# Editing a minibinder against a clostridial Ig-like domain-containing protein

The target is an Ig-like domain-containing protein from Clostridium, and the sequence used here may be a single domain of it.

Target sequence: MKIIAKPVEMVTWTDINGKMNPVRFKIANEDESISVIKIDKVLTIDMEKLAGNNVLVYKCQSVIKGSERLYELKYEFSTCKWILWKL

The starting minibinder, 90 residues long: MKYVELSDKELEEKLEFFKGAILNVFSADGKKVYTYPFKEMRKYLKEEKGFTEQEVINFMLYFITEDTWADPEGDIEAIIKIVEEAKKNN

Co-folded model of the target and the binder:
């Protein structure tokens, strides 16, 4: 996997217990078109605290361009940014 | 995703499952977070769009699973139209 570290537009739903579930996000393709990626499965959710910043790390699985891919999304609480971290 | 015909029991279970749920759309720069509580969306869909509870739950299922692309307001309107079209086939 390769570090991308790209902020993305994200759609989520959060349940009554406060668990935030990422649903789908956008990535820019090489030809500048936009692809919408549906999160097919969230495998793990972990909390990182780095330099005083709380970040949720979602290890995810989706079909992207016909291939099943594992990837990581991060949510930064301080900035409200979702980041495609590794793909 | 196909429109799902839920039994009365399944419908009550889904309404309870989504109770208190919040839909969000986050801009890439983190400066805009759109917030759509299920309770308010349910009220809007029923009162302004004439949705049944069956149709409200289908809206939620489409929102979670549908592979549509638009800005946040456009995504909501597109999913409403999808449910309205499925309604005609019931």
């Amino acid at each position: 996997m390769k570090i991308i570290a790209k902020p993305v537009e994200m759609v989520t739903w959060t349940d009554i217990n406060g668990k935030m579930n990422p649903v789908r996000f956008k990535i820019a393709n090489e030809d500048e078109s936009i692809s919408v990626i549906k999160i097919d499965k969230v495998l793990t959710i972990d909390m990182e605290k780095l330099a005083g910043n709380n970040v949720l790390v979602y290890k995810c699985q989706s079909v992207i361009k016909g291939s099943e891919r594992l990837y990581e999304l991060k949510y930064e609480f301080s900035t409200c940014k979702w980041i495609l971290w590794k793909l | 995703m196909k429109y799902v015909e839920l039994s009365d029991k399944e419908l009550e279970e889904k309404l309870e499952f989504f109770k208190g749920a919040i839909l969000n759309v986050f801009s890439a720069d983190g400066k805009k977070v759109y917030t759509y509580p299920f309770k308010e969306m349910r009220k809007y869909l029923k009162e302004e769009k004439g949705f049944t509870e069956q149709e409200v739950i289908n809206f939620m299922l489409y929102f979670i699973t549908e592979d549509t692309w638009a800005d946040p307001e456009g995504d909501i309107e597109a999913i409403i139209k999808i449910v309205e079209e499925a309604k005609k086939n019931n």

The site consists mostly of β-strands. Target Met10, Thr12 and Thr14 offer backbone hydrogen bonds to the binder's first strand, while target Val11 and Trp13 provide nonpolar surface. Target Arg24, Lys26 and Lys38 add positive charge.

All effects described here are computed from the interfaces of predicted structures, and nothing is measured. Each mutant is made from the running best, initially the starting design, and compared with it.

## Mutant 1: W69M

Binder Trp69 sits in a loop and rests against target Lys26 and Val36. With methionine there, predicted binding is essentially unchanged, and the edit is not kept. Met69 holds both contacts and adds target Arg24, so a flexible nonpolar chain seems an adequate substitute in this setting.

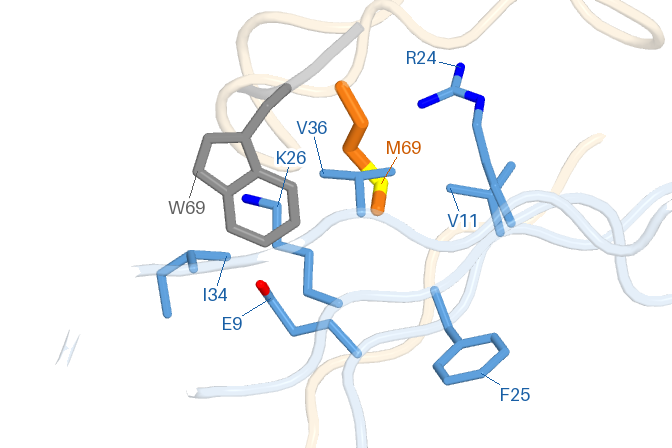
W69M, with the old side chain gray, the new one orange and target residues, including Arg24, Lys26 and Val36, blue. Throughout, dashed lines are the polar contacts of just the one model drawn; the description keeps to bonds found in a majority of the models.

## Mutant 2: T65E

Thr65, in the binder's third helix, makes a backbone hydrogen bond to target Lys38. Glutamate is predicted to be harmless but no improvement, so the running best stands. Glu65 only grazes the lysine, forming no salt bridge despite the opposite charges.

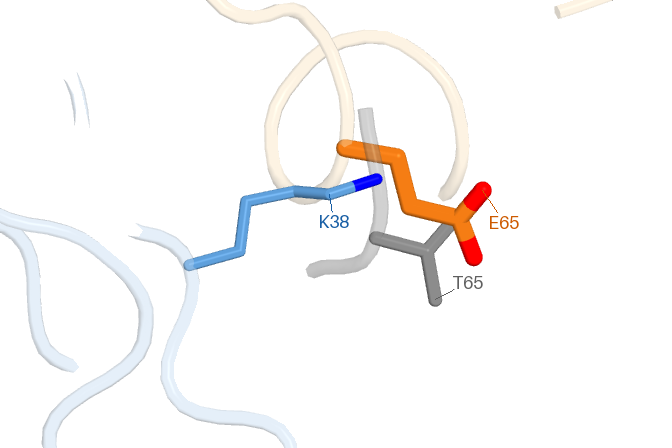
T65E beside target Lys38.

## Mutant 3: E66A

Binder loop residue Glu66 has a backbone hydrogen bond to target Arg24. Alanine brings a predicted gain and gives a new running best. Ala66 hardly reaches Arg24, and binder Asp75 loses its salt bridge to that residue. However, binder Trp69 now meets target Glu9 and Met10, and binder Phe26 also lies against Met10. The loop may settle differently, trading polar contacts for better packing.

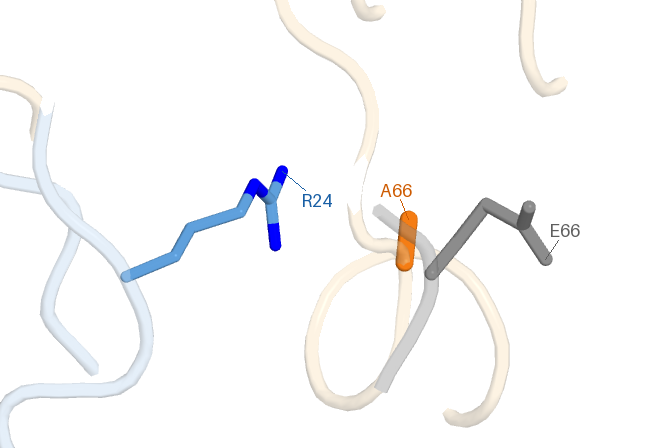
E66A near target Arg24.

## Mutant 4: W69M

Binder Trp69 now spans target Glu9 to Val11, Arg24 to Lys26, and Val36. When methionine replaces it, computed binding goes down, so tryptophan stays. Met69 rests only on target Ile34, while binder Phe63 loses target Val11 and binder Thr68 loses its hydrogen bond to target Arg24. The large ring apparently anchors this version of the loop.

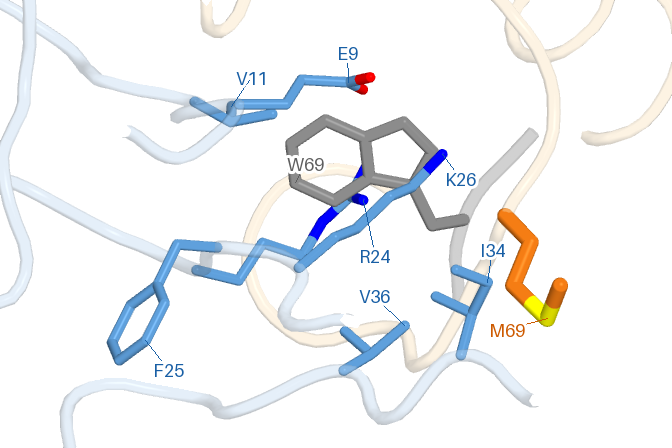
W69M with target residues including Val11, Arg24 and Ile34.

## Mutant 5: L23H and N24H

In the binder's first strand, Leu23 touches target Trp13 and Asn24 pairs with the backbone of target Thr12. Two histidines here produce a large predicted loss and are dropped. Both contacts persist, and binder Ile64 gains a backbone hydrogen bond to target Arg24, but binder Phe26 and Phe63 lose their packing against target Met10 and Val11, respectively. Polar rings may fit this strand poorly, though neither edit can be blamed alone.

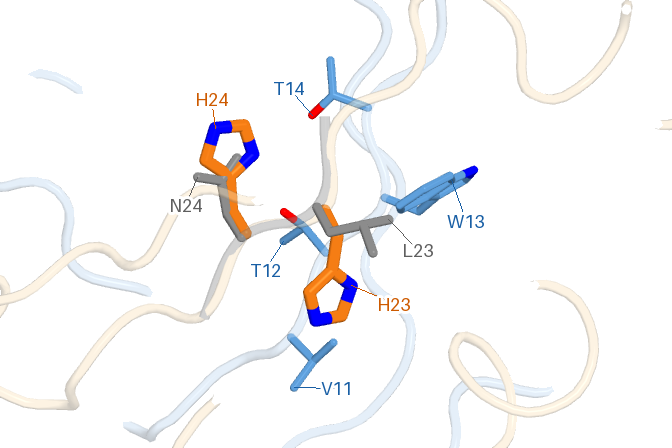
L23H and N24H opposite target Val11 to Thr14.

## Mutant 6: A21F

Ala21, in the loop before the binder's first strand, contacts target Trp13. Phenylalanine is expected to hurt and is not kept. It reaches target Trp13 and Asp15, but binder Phe17 and Phe18 lose Trp13, and binder Phe63 loses target Val11. The added bulk probably crowds out its neighbors.

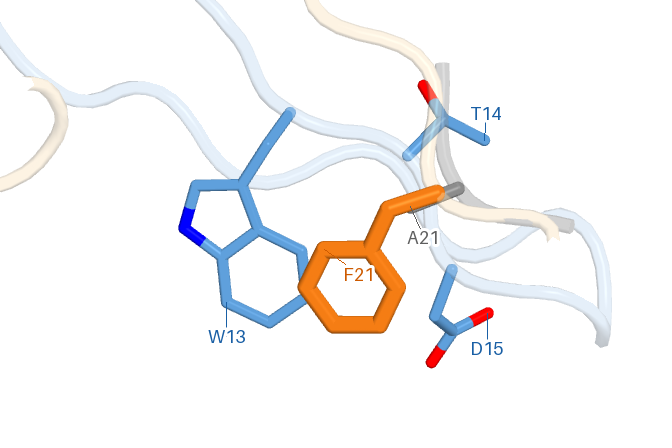
A21F with target Trp13, Thr14 and Asp15.

## Mutant 7: M41L and F63Y

Met41, in the binder's second helix, has no lasting target contact. Phe63, in its third, touches target Val11 and makes a backbone hydrogen bond to target Arg24. With leucine and tyrosine in their places, predicted binding is improved, and both edits carry forward.

Tyr63 keeps those contacts, presses against target Thr12 and hydrogen-bonds to its backbone. Binder Asp67 meets target Lys38, and binder Asp75 regains its salt bridge with Arg24. The new hydroxyl is a plausible cause, but Leu41, still without a steady contact, could contribute indirectly.

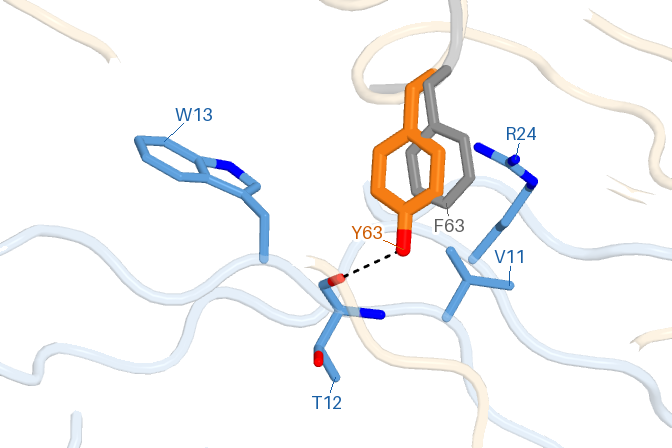
F63Y with target Val11, Thr12, Trp13 and Arg24.

## Mutant 8: F18L

Phe18, in the binder's first helix, leans on target Trp13. Leucine is predicted to be harmful, so phenylalanine remains. Leu18 scarcely reaches Trp13, and binder Tyr63 loses its packing against target Thr12. The smaller side chain likely cannot fill the space beside the indole ring.

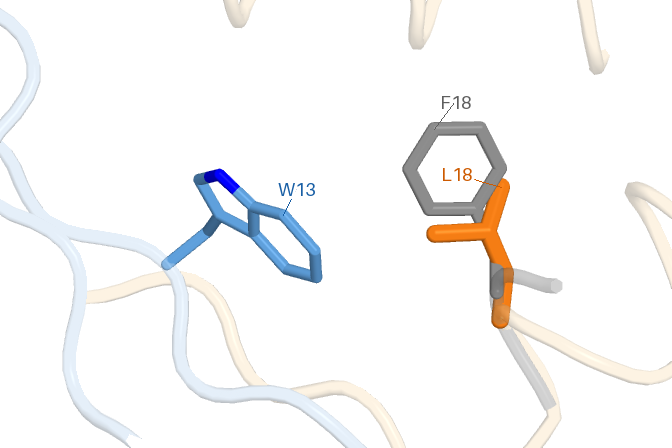
F18L beside target Trp13.

## Mutant 9: F17L and W69T

Binder Phe17, also in the first helix, touches target Trp13, while binder Trp69 covers the patch around target Lys26. Computed binding falls with leucine and threonine, and the pair is discarded. Leu17 still meets Trp13, but Thr69 has no stable contact, and binder Tyr63 loses its hold on target Thr12. Uncovering the patch may explain the loss, although the edits are not tested separately.

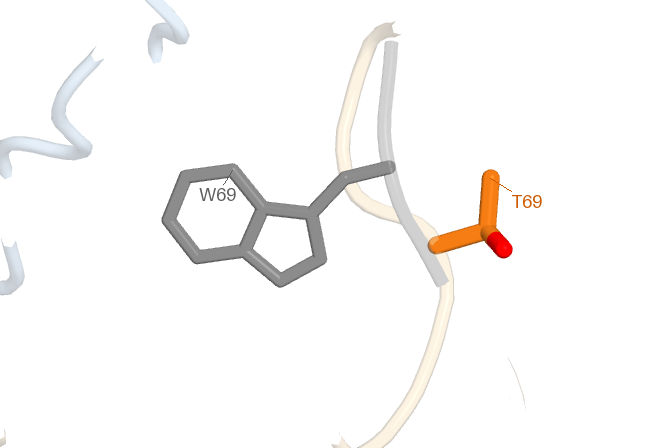
W69T, with the old binder laid onto the new pose and no target residue near enough to draw.

## Mutant 10: A21Q

Glutamine replaces binder Ala21, whose methyl group sits against target Trp13. Predicted binding is sharply reduced, and alanine stays. Gln21 hydrogen-bonds to Trp13 and touches target Asp15, and binder Met60 also reaches Trp13. Yet binder Phe17 loses Trp13, binder Phe26 its packing against target Met10, and binder Tyr63 its hydrogen bond to target Thr12. As with phenylalanine, a larger residue seems to disrupt more than it adds.

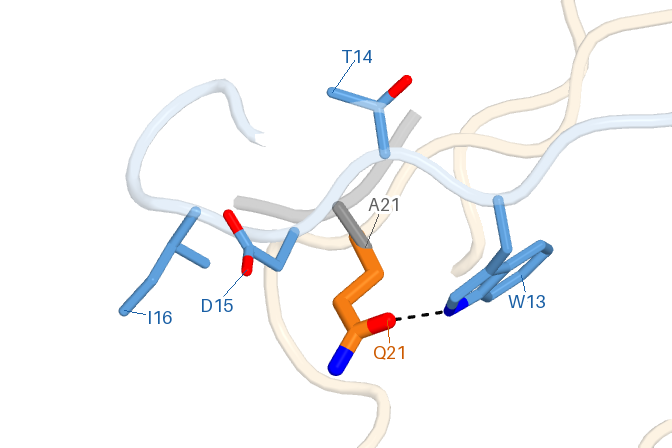
A21Q with target Trp13 to Ile16.

## Mutant 11: I64M

Ile64, in the binder's third helix, also contacts target Trp13. Methionine gives a predicted loss and is set aside. Met64 keeps Trp13 and adds target Val23, but binder Phe18 and Phe26 lose packing against target Trp13 and Met10, and binder Tyr63 loses its hydrogen bond to target Thr12. Isoleucine's compact, branched shape may keep the surrounding residues in place.

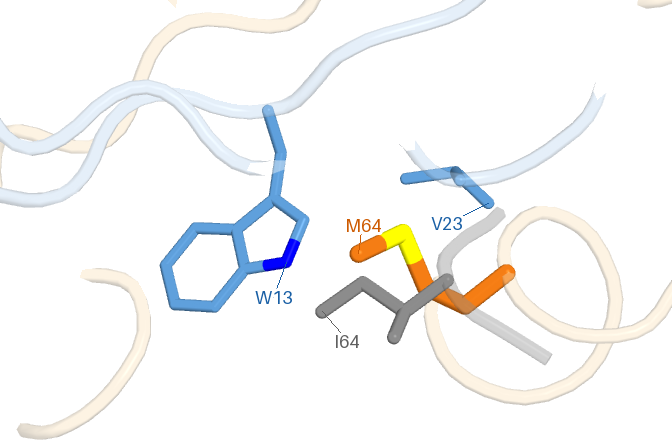
I64M with target Trp13 and Val23.

## Mutant 12: W69M

Binder Trp69 still covers the patch from target Glu9 across to Val36, now with Leu41 and Tyr63 present in the binder. Here methionine is expected to help, and this mutant becomes the running best. Met69 retains the whole patch except target Met10. Binder Pro72 gains target Glu9, while binder Ala28 and Asp67 let go of target Pro7 and Lys38.

The same edit has thus been neutral, harmful and helpful in the predictions. Perhaps M41L and F63Y together support the loop so that it no longer needs the rigid ring.

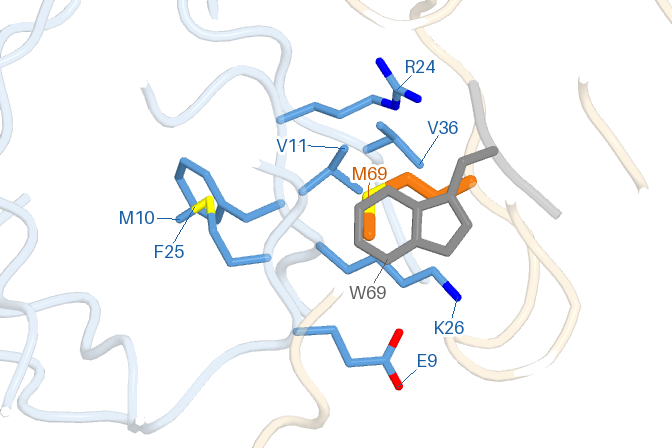
W69M among target Glu9 to Val11, Arg24 to Lys26, and Val36.

## Mutant 13: D67P

Binder loop residue Asp67 only brushes target Val36. Proline leaves predicted binding about the same and is not adopted. Pro67 lightly touches target Val36 and Lys38, while binder Met69 gains target Met10 and a backbone hydrogen bond to target Lys26. This peripheral position appears to tolerate a stiffer backbone.

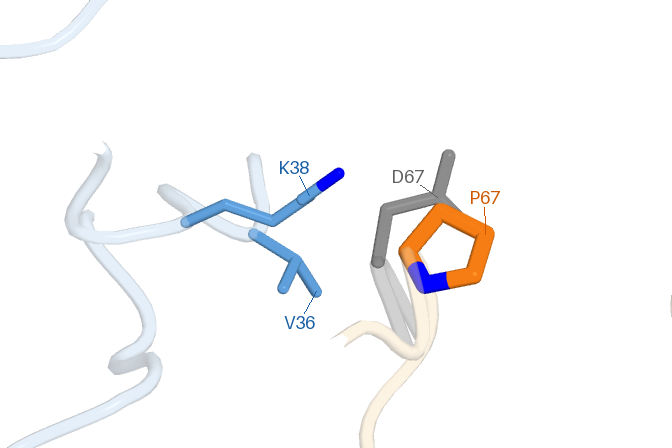
D67P near target Val36 and Lys38.

## Mutant 14: V25I and F26Y

In the binder's first strand, Val25 touches target Val11. Binder Phe26 pairs with the backbone of target Met10 and nestles among target Met10, Thr12, Met20, Tyr75, Cys80 and Trp82. With isoleucine and tyrosine, computed binding holds level, and the running best stands. Most contacts survive, probably because both edits are conservative, although Tyr26 loses Met20 and binder Asp75 loses its salt bridge.

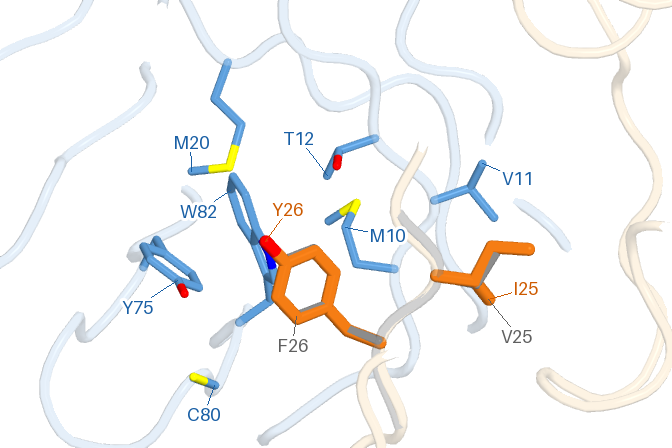
V25I and F26Y with target residues including Met10, Val11, Tyr75 and Trp82.

## Mutant 15: I64Y

Binder Ile64, lying against target Trp13, becomes tyrosine. The edit is predicted to be very harmful and is dropped. Tyr64 leaves Trp13 and only skims target Val23 and Arg24. Target Met10 packs against binder Met69 in place of Phe26, and binder Asp67 gains a salt bridge with target Lys38. Like methionine, the ring probably fits poorly in a space suited to isoleucine.

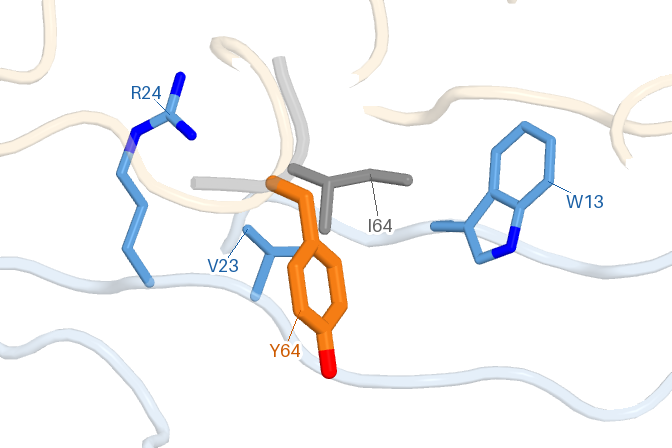
I64Y with target Trp13, Val23 and Arg24.

## Mutant 16: F17W and A21G

Binder Phe17 and Ala21 both touch target Trp13. Enlarging one to tryptophan and trimming the other to glycine reduces predicted binding, so neither is kept. Trp17 holds the contact, but Gly21 barely does, and binder Tyr63 loses target Val11 and its hydrogen bond to target Thr12. New contacts from binder Ala28, Met60 and Ile64 do not compensate. The cluster around Trp13 seems to rearrange, and either edit could be responsible.

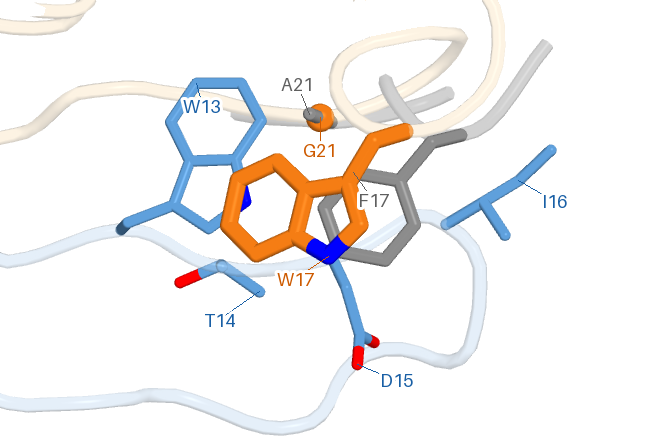
F17W and A21G with target Trp13 to Ile16.

## Mutant 17: D71E

Binder loop residue Asp71 just reaches target Lys26. Glutamate brings no real predicted gain or loss, leaving the running best in place. The longer side chain forms a salt bridge with Lys26 but also approaches target Glu9, so attraction and repulsion may cancel. Binder Thr65 also loses its hydrogen bond to target Lys38.

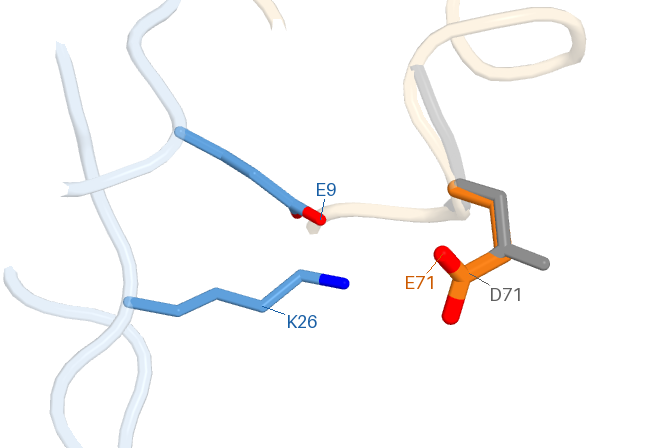
D71E with target Glu9 and Lys26.

## The overall best design

Mutant 12 is the overall best, carrying M41L, F63Y, E66A and W69M. Its predicted binding is greatly improved over the start, and its interface is modelled with confidence.

Final sequence: MKYVELSDKELEEKLEFFKGAILNVFSADGKKVYTYPFKELRKYLKEEKGFTEQEVINFMLYYITADTMADPEGDIEAIIKIVEEAKKNN

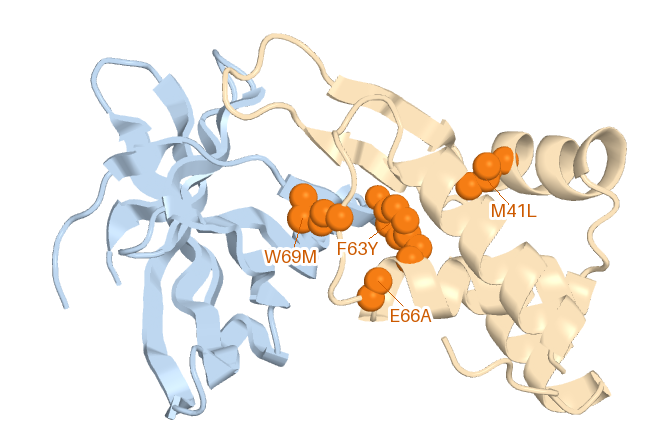
The final complex, with the target pale blue, the binder pale orange and side chains that differ from the start as orange spheres.

## What this target wants from a binder

The predictions favor a paired strand flanked by closely fitted nonpolar side chains. Binder Ile22, Asn24 and Phe26 bond to the backbones of target Thr14, Thr12 and Met10, and either phenylalanine or tyrosine at binder position 26 reaches target Tyr75, Cys80 and Trp82.

Around target Trp13, they favor binder Phe17, Phe18 and Leu23, a small alanine at 21 and a branched isoleucine at 64. Enlarging 21 or 64, shrinking 18, or placing histidines at both 23 and 24 is expected to hurt, even where new contacts form.

Tyrosine at binder position 63, tested together with Leu41, is favored and adds a hydrogen bond to target Thr12. In the binder's following loop, the predictions prefer alanine at 66 and a long nonpolar side chain at 69 over the patch around target Lys26, which threonine fails to cover. Whether tryptophan or methionine suits that position depends on the rest of the binder. Adding or lengthening acidic side chains near the target's lysines brings no predicted gain.